# Side-chain recognition between a minibinder and a bacterial glutaredoxin

The target was a bacterial glutaredoxin, a small thiol-disulfide redox protein. Its site was a largely helical surface, met by two helices and a loop of a 63-residue minibinder. Every structure and binding outcome described here was computed rather than measured.

Target sequence: MSQAKIIIYTKNNCPYCVKAKHLLTMKNVAFEEIDTTGNDELRLKLVEMSGGRKTVPQIFINDVCYGGFDDIYKLDQEGKLDVLWDM

Starting binder: PLEDLSEEQREAIRNLADFIPFLIDLERRLIARGKSREETIEFLEQVMEEYFEAGFGSKQPLN

Computed backbone of the complex, before any changes:
């Protein structure tokens, strides 16, 4: 059974990025981390891809942006996060 | 009155206030999964160490 594609955009010195990665780890899902540190071009693309969000982390599940840590944590507390990786 | 705290200091306090409940939530999840006390302590210590290395209480804006 294949897993959903999960990508998290992060940077160095980012406590919320630490929290987001550990939340994903607790869900036993594999994810790809893309480091945006020092890459202004990538950061501008990330703002466009996320619909205007200007912070990290940004979590994409199957190419859909679900926002940052607070957003996915809220989904998880509502029981709505795990369904996103049911393919 | 807010001049007593910089925005950086206020963000640091806010981050600390958020961090403890997150650790408690992780502990509860590990217990629910049947992890041993040793496994739980090890995981939480790793989380705390990474948080400190990420600039505990520091804000790093995207821009």
């Amino acid at each position: 059974m294949s897993q959903a594609k999960i990508i998290i955009y992060t940077k160095n010195n980012c406590p919320y990025c630490v929290k987001a990665k550990h939340l994903l780890t607790m869900k036993n899902v594999a994810f790809e981390e893309i480091d945006t540190t020092g890459n202004d071009e990538l950061r501008l693309k990330l703002v466009e891809m996320s619909g205007g969000r200007k912070t990290v982390p940004q979590i994409f599940i199957n190419d859909v942006c679900y926002g940052g840590f607070d957003d996915i944590y809220k989904l998880d507390q509502e029981g709505k996060l795990d369904v996103l990786w049911d393919m | 009155p807010l001049e007593d705290l910089s925005e950086e200091q206020r963000e640091a306090i806010r981050n600390l206030a958020d961090f403890i409940p997150f650790l408690i939530d992780l502990e509860r999840r590990l217990i629910a999964r049947g992890k041993s006390r040793e496994e739980t302590i090890e995981f939480l210590e790793q989380v705390m160490e990474e948080y400190f290395e990420a600039g505990f209480g520091s804000k790093q804006p995207l821009n």

The site ran from target N13, C14 and P15 past K19 and H22 to M26 and K27, with F69, Y73 and D76 alongside. Each trial mutated the current lead, initially the starting binder, and was compared with it.

## Trial 1: Position 60

Changing Q to I at position 60 left predicted binding about the same, and the mutation was not kept. The loop glutamine had rested against target K11 and N13, while isoleucine found no lasting partner, suggesting that those contacts mattered little.

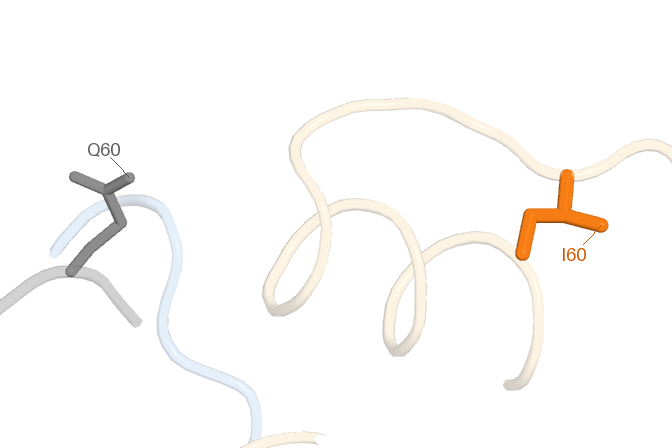
Q to I at position 60, old side chain gray and new orange, with no target residue (blue in other close-ups) near enough to draw. Throughout, dashed lines are the polar contacts of just the one model drawn; only those that persist from model to model count as bonds in the text.

## Trial 2: Position 50

E to L at position 50 was about level by the score and was not adopted. Glutamate had hydrogen-bonded to target H22, whereas leucine met target V64 and Y66 in a different binding pose. The result therefore said little about leucine at the original site.

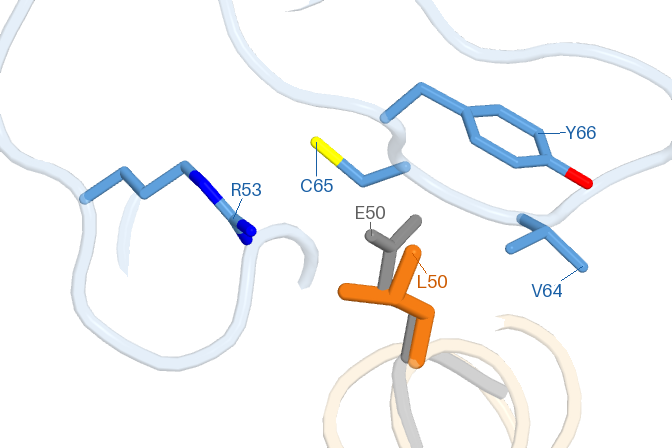
E to L at position 50, with the old binder overlaid on the new pose beside target R53, V64, C65 and Y66.

## Trial 3: Position 22

With F to V at position 22, the binder was predicted to bind more weakly, so phenylalanine stayed. Its ring, on the first helix, had lain against target K19, F69 and Y73. The variant could not be placed reliably, perhaps because valine was too short to span these residues.

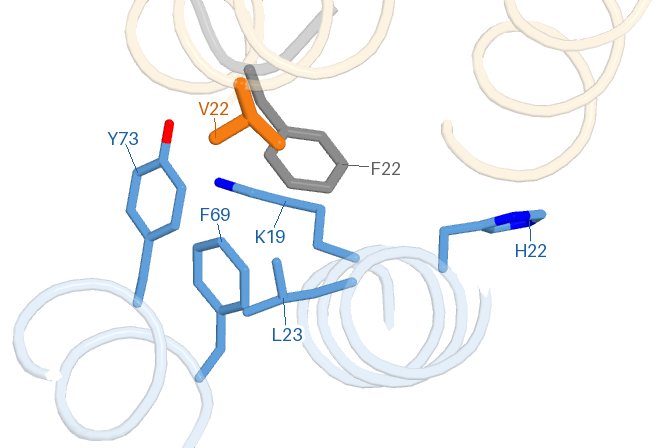
F to V at position 22, overlaid on the earlier pose near target K19, F69 and Y73.

## Trial 4: Position 63

N to A at position 63 made no appreciable difference to the score and was set aside. Neither version of the binder's terminal residue held a steady contact with the target.

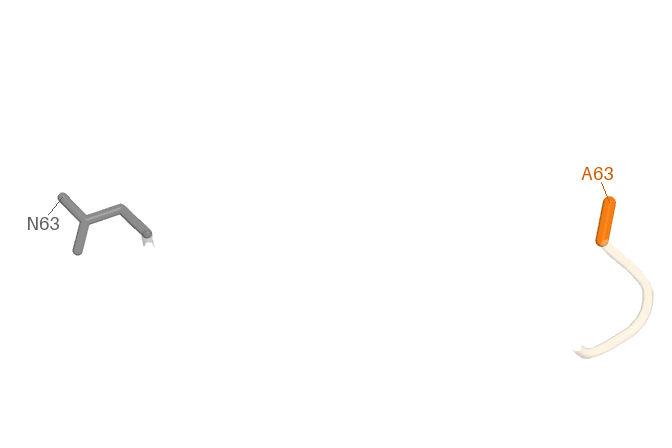
N to A at position 63, with no target residue close enough to show.

## Trial 5: Position 62

After L to F at position 62, predicted binding was essentially unchanged, and the current lead stood. The loop leucine had only grazed target K11, K54 and T55, and the larger ring established no persistent contact.

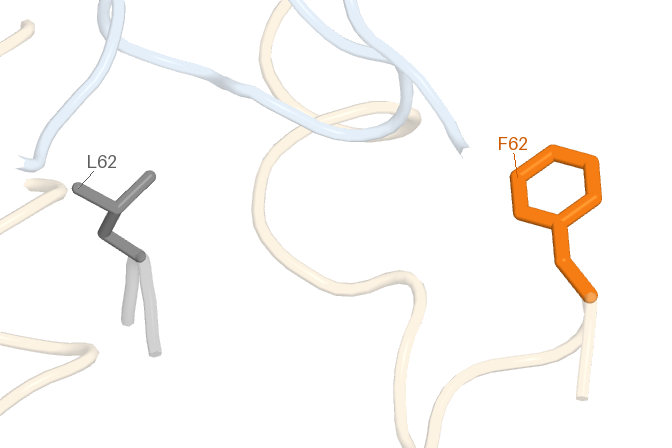
L to F at position 62, with no target residue within drawing range.

## Trial 6: Position 47

V to L at position 47 was far superior by the score and entered the current lead. Both side chains reached from the second helix to target H22. Elsewhere, binder R33 gained contact with target K27, and binder E50 lost its hydrogen bond to H22. Leucine's longer reach may have fitted the histidine ring better, and it generally suits helices better than valine, but the contacts alone did not explain so large a gain.

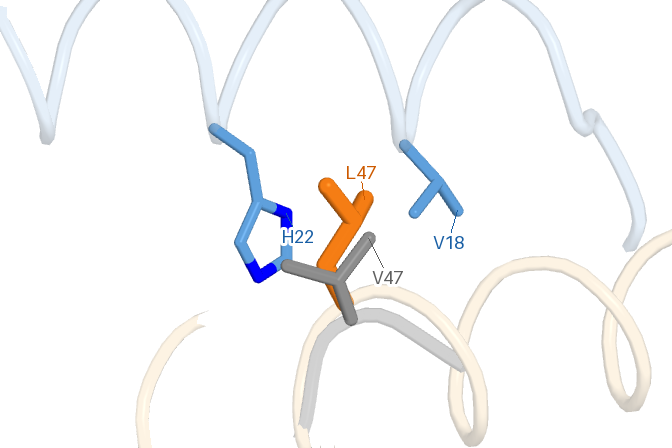
V to L at position 47, beside target V18 and H22.

## Trial 7: Position 47

The variant with L to Q at position 47 was predicted to bind far more weakly and was discarded. Leucine had leaned on target H22, but glutamine yielded no dependable pose. A polar amide probably made a poor substitute for that nonpolar contact.

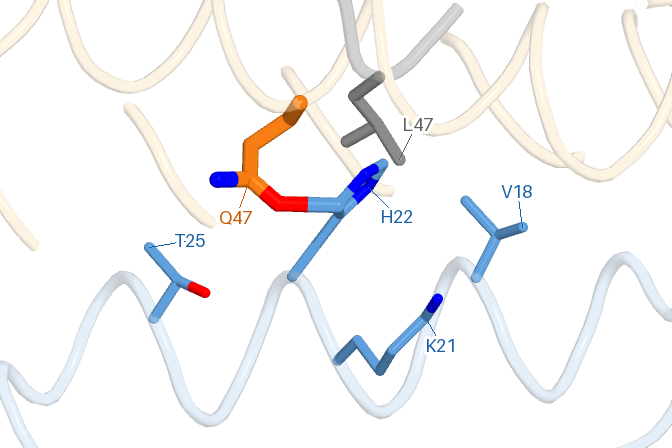
L to Q at position 47, with target V18, K21, H22 and T25.

## Trial 8: Position 54

A to G at position 54 was far inferior by the score, so alanine remained. On the second helix it had nestled against target N13, C14 and P15; with glycine, the binder's placement became uncertain. Removing the methyl group may have cost both close packing and helix stability.

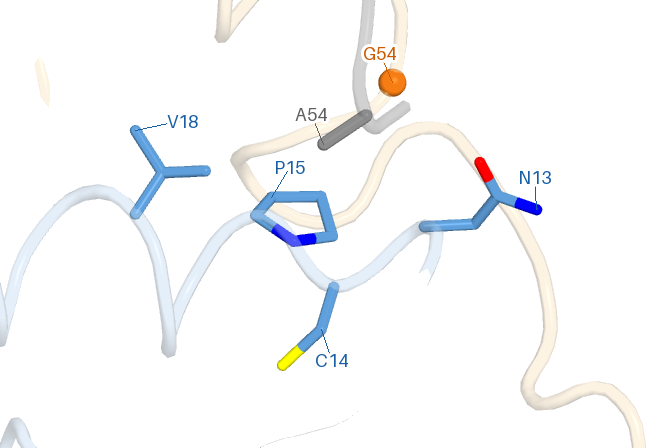
A to G at position 54, overlaid on the earlier pose by target N13, C14, P15 and V18.

## Trial 9: Position 47

Much weaker binding was predicted for L to E at position 47, and leucine was retained. Its contact with target H22 gave way to a complex that could not be modelled with confidence. Since neutral glutamine had also fared badly, polarity seemed a likelier cause than charge alone.

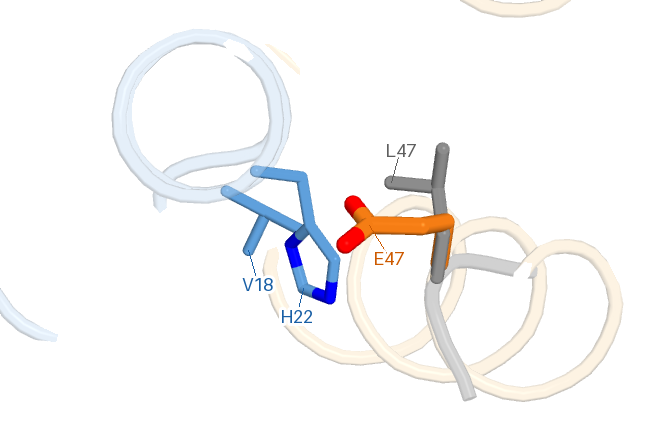
L to E at position 47, overlaid on the earlier pose by target V18 and H22.

## Trial 10: Position 46

Q to E at position 46 scored about the same and was not carried forward. Both residues merely brushed target H22 from the second helix, apparently too peripheral for the added charge to matter.

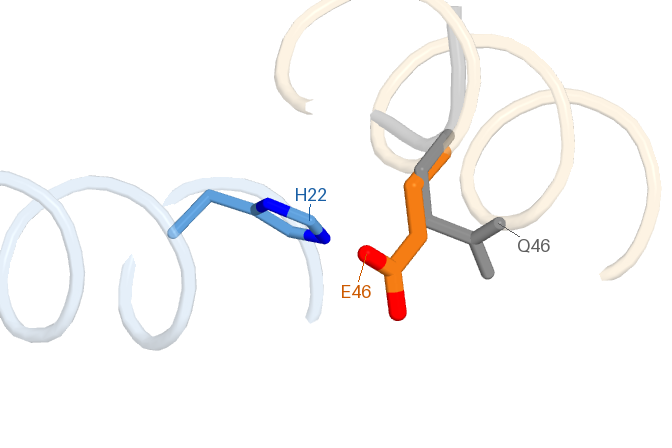
Q to E at position 46, near target H22.

## Trial 11: Positions 10, 15 and 51

A variant combining R to Q at position 10, N to M at position 15 and Y to F at position 51 was predicted to bind more tightly and became the current lead. Position 10 had no stable target contact in either form. On the first helix, methionine kept asparagine's contact with target Y16 and added P15. On the second, phenylalanine lay against target P15 and K19, as tyrosine had. A less polar surface around the proline may have helped, but no single mutation could be credited.

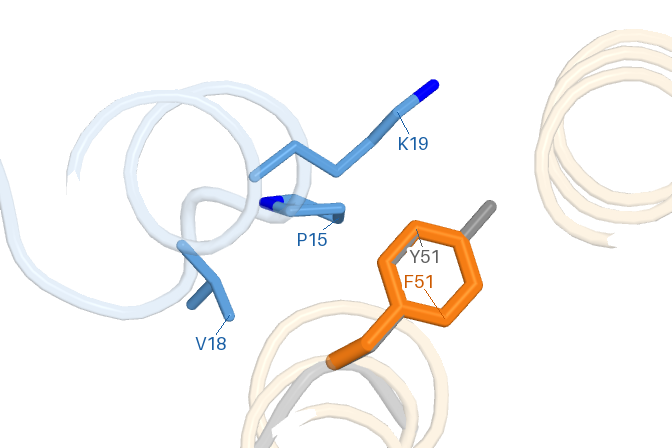
Y to F at position 51, with target P15, V18 and K19.

## Trial 12: Position 43

F to H at position 43 was inferior by the score and was dropped. Phenylalanine, on the second helix, had covered target H22, T25 and M26; the smaller, more polar histidine only skimmed H22. Binder E50 also lost its packing against H22, and contacts shifted at binder D25 and R33. Reduced nonpolar coverage was a plausible cause.

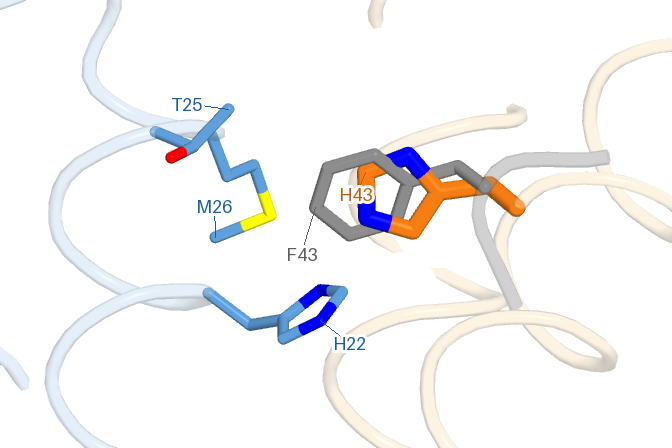
F to H at position 43, facing target H22, T25 and M26.

## Trial 13: Positions 43, 50 and 51

Together, F to W at position 43, E to H at position 50 and F to Y at position 51 were far inferior by the score, and none was kept. Tryptophan retained target H22 and M26 but lost T25. Position 50 still met target V18 and H22, and position 51 still met P15 and K19. Binder D18 even gained a hydrogen bond to target Y16 and a salt bridge to K19, while binder R33 exchanged target K27 for the M26 backbone. These contacts did not clearly explain the decline.

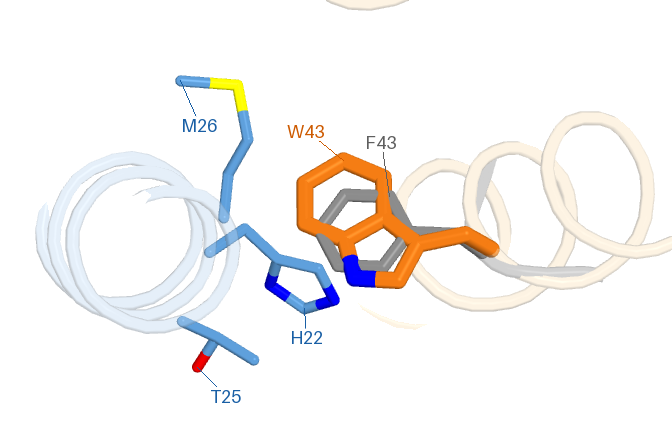
F to W at position 43, facing target H22, T25 and M26.

## Trial 14: Position 29

With R to Q at position 29, the binder was predicted to bind more tightly, and the mutation joined the current lead. Arginine, on the first helix, had formed a salt bridge with target D76 but sat near the positive K27. Glutamine hydrogen-bonded to both and preserved contact with target M26. Relief of repulsion, with the new hydrogen bonds, probably outweighed the lost bridge. Binder D25 also gained packing against target Y73, though it came near the like-charged D76.

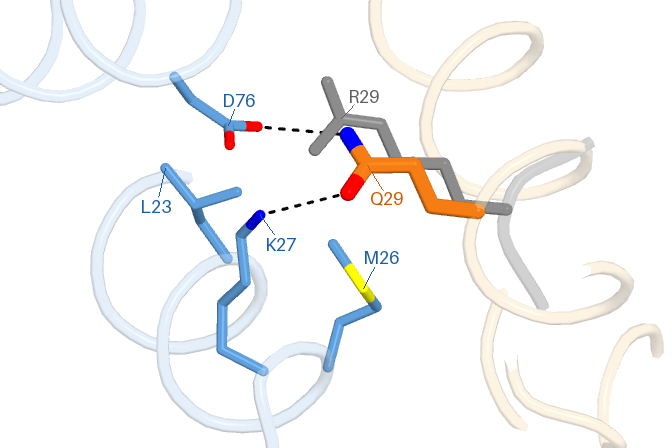
R to Q at position 29, among target L23, M26, K27 and D76.

## Trial 15: Positions 43, 46 and 51

Combining F to Y at position 43, Q to N at position 46 and F to G at position 51 gave a binder predicted to bind far more weakly, leaving the current lead in place. Tyrosine hydrogen-bonded to target H22 but lost T25, and asparagine gave up a marginal contact with H22. Glycine abandoned target P15 and K19 and scarcely reached V18. Losing that ring was a plausible cost, though it was not tested alone.

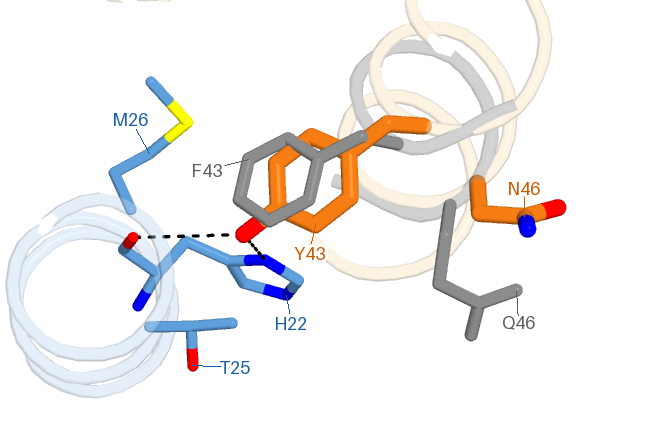
F to Y at position 43 and Q to N at position 46, with target H22, T25 and M26.

## Trial 16: Position 26

L to E at position 26 proved far inferior by the score and was rejected. Leucine had pressed against target M26 from the first helix, whereas glutamate produced no trustworthy pose. A carboxylate was probably costly to bury among the nonpolar side chains around that methionine.

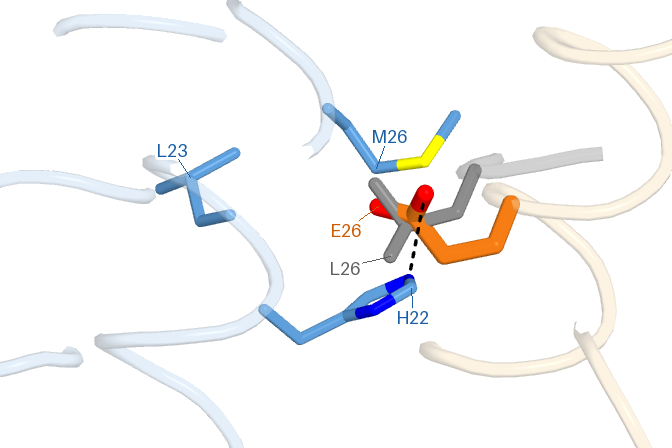
L to E at position 26, beside target H22, L23 and M26.

## Trial 17: Position 58

Predicted binding hardly moved with S to F at position 58, so serine stayed. Neither residue at this loop position engaged the target consistently.

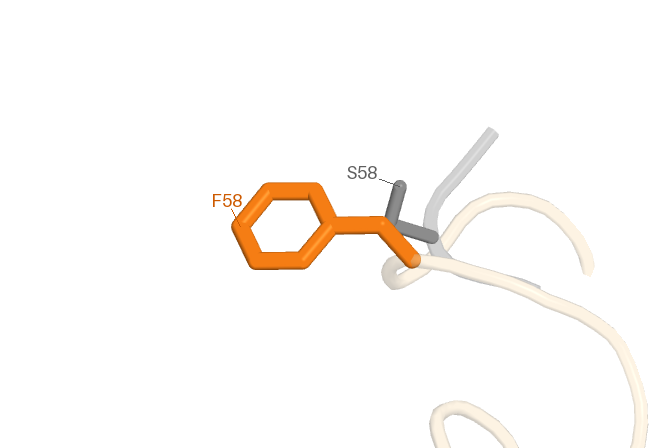
S to F at position 58, with no target residue near enough to appear.

## Trial 18: Positions 19, 33 and 50

The binder carrying F to G at position 19, R to K at position 33 and E to D at position 50 was predicted to bind much more weakly and was not retained. Glycine nearly lost phenylalanine's contact with target K19. Further along the first helix, arginine had touched target M26 and K27, hydrogen-bonded to the K27 backbone and formed a salt bridge with D82; lysine kept only M26. Aspartate still met target V18 but traded packing against H22 for a hydrogen bond. Any of these changes could have contributed.

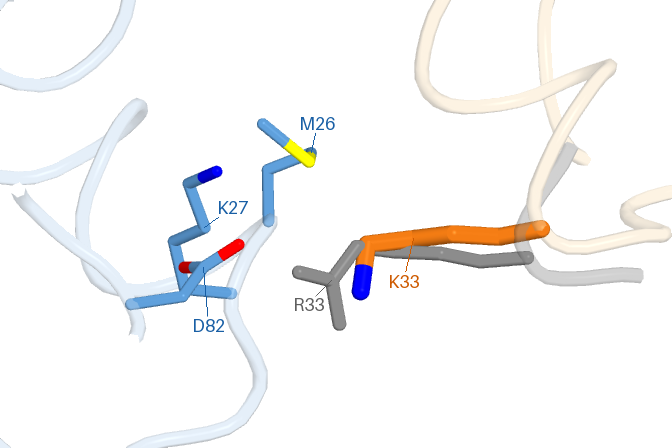
R to K at position 33, with target M26, K27 and D82.

## The resulting design and the target's preferences

The best design came from trial 14 and was far superior to the start by the score. It carried R to Q at position 10, N to M at 15, R to Q at 29, V to L at 47 and Y to F at 51.

Final binder: PLEDLSEEQQEAIRMLADFIPFLIDLERQLIARGKSREETIEFLEQLMEEFFEAGFGSKQPLN

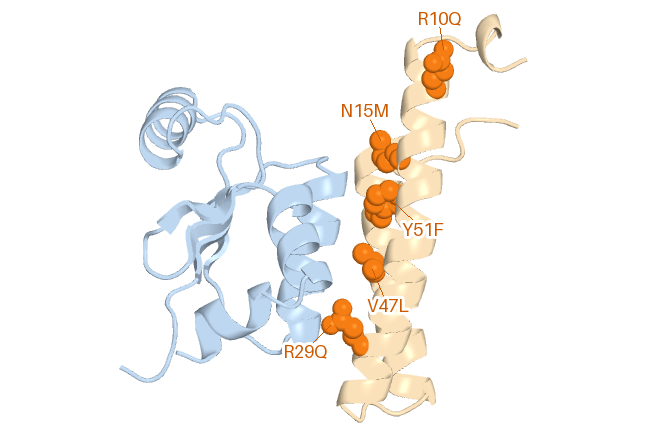
The final complex, with the target pale blue, the binder pale orange and side chains that differ from the start as orange spheres.

The predictions favored a nonpolar face across both binder helices. Phenylalanine suited position 22, against target K19, F69 and Y73, and position 43, against target H22, T25 and M26. Leucine suited position 26, on target M26, and position 47, on target H22, while alanine at 54 fitted beside target N13 to P15. Binder M15, F19, R33 and F51 also lined the interface, but their support came only from combined mutations. Between the oppositely charged target K27 and D76, neutral, hydrogen-bonding glutamine was preferred to arginine at position 29.

The predictions argued against glutamate at binder position 26, polar side chains at 47, valine at 22, histidine at 43 and glycine at 54. Adding nonpolar side chains to the binder's terminal loop brought no computed benefit.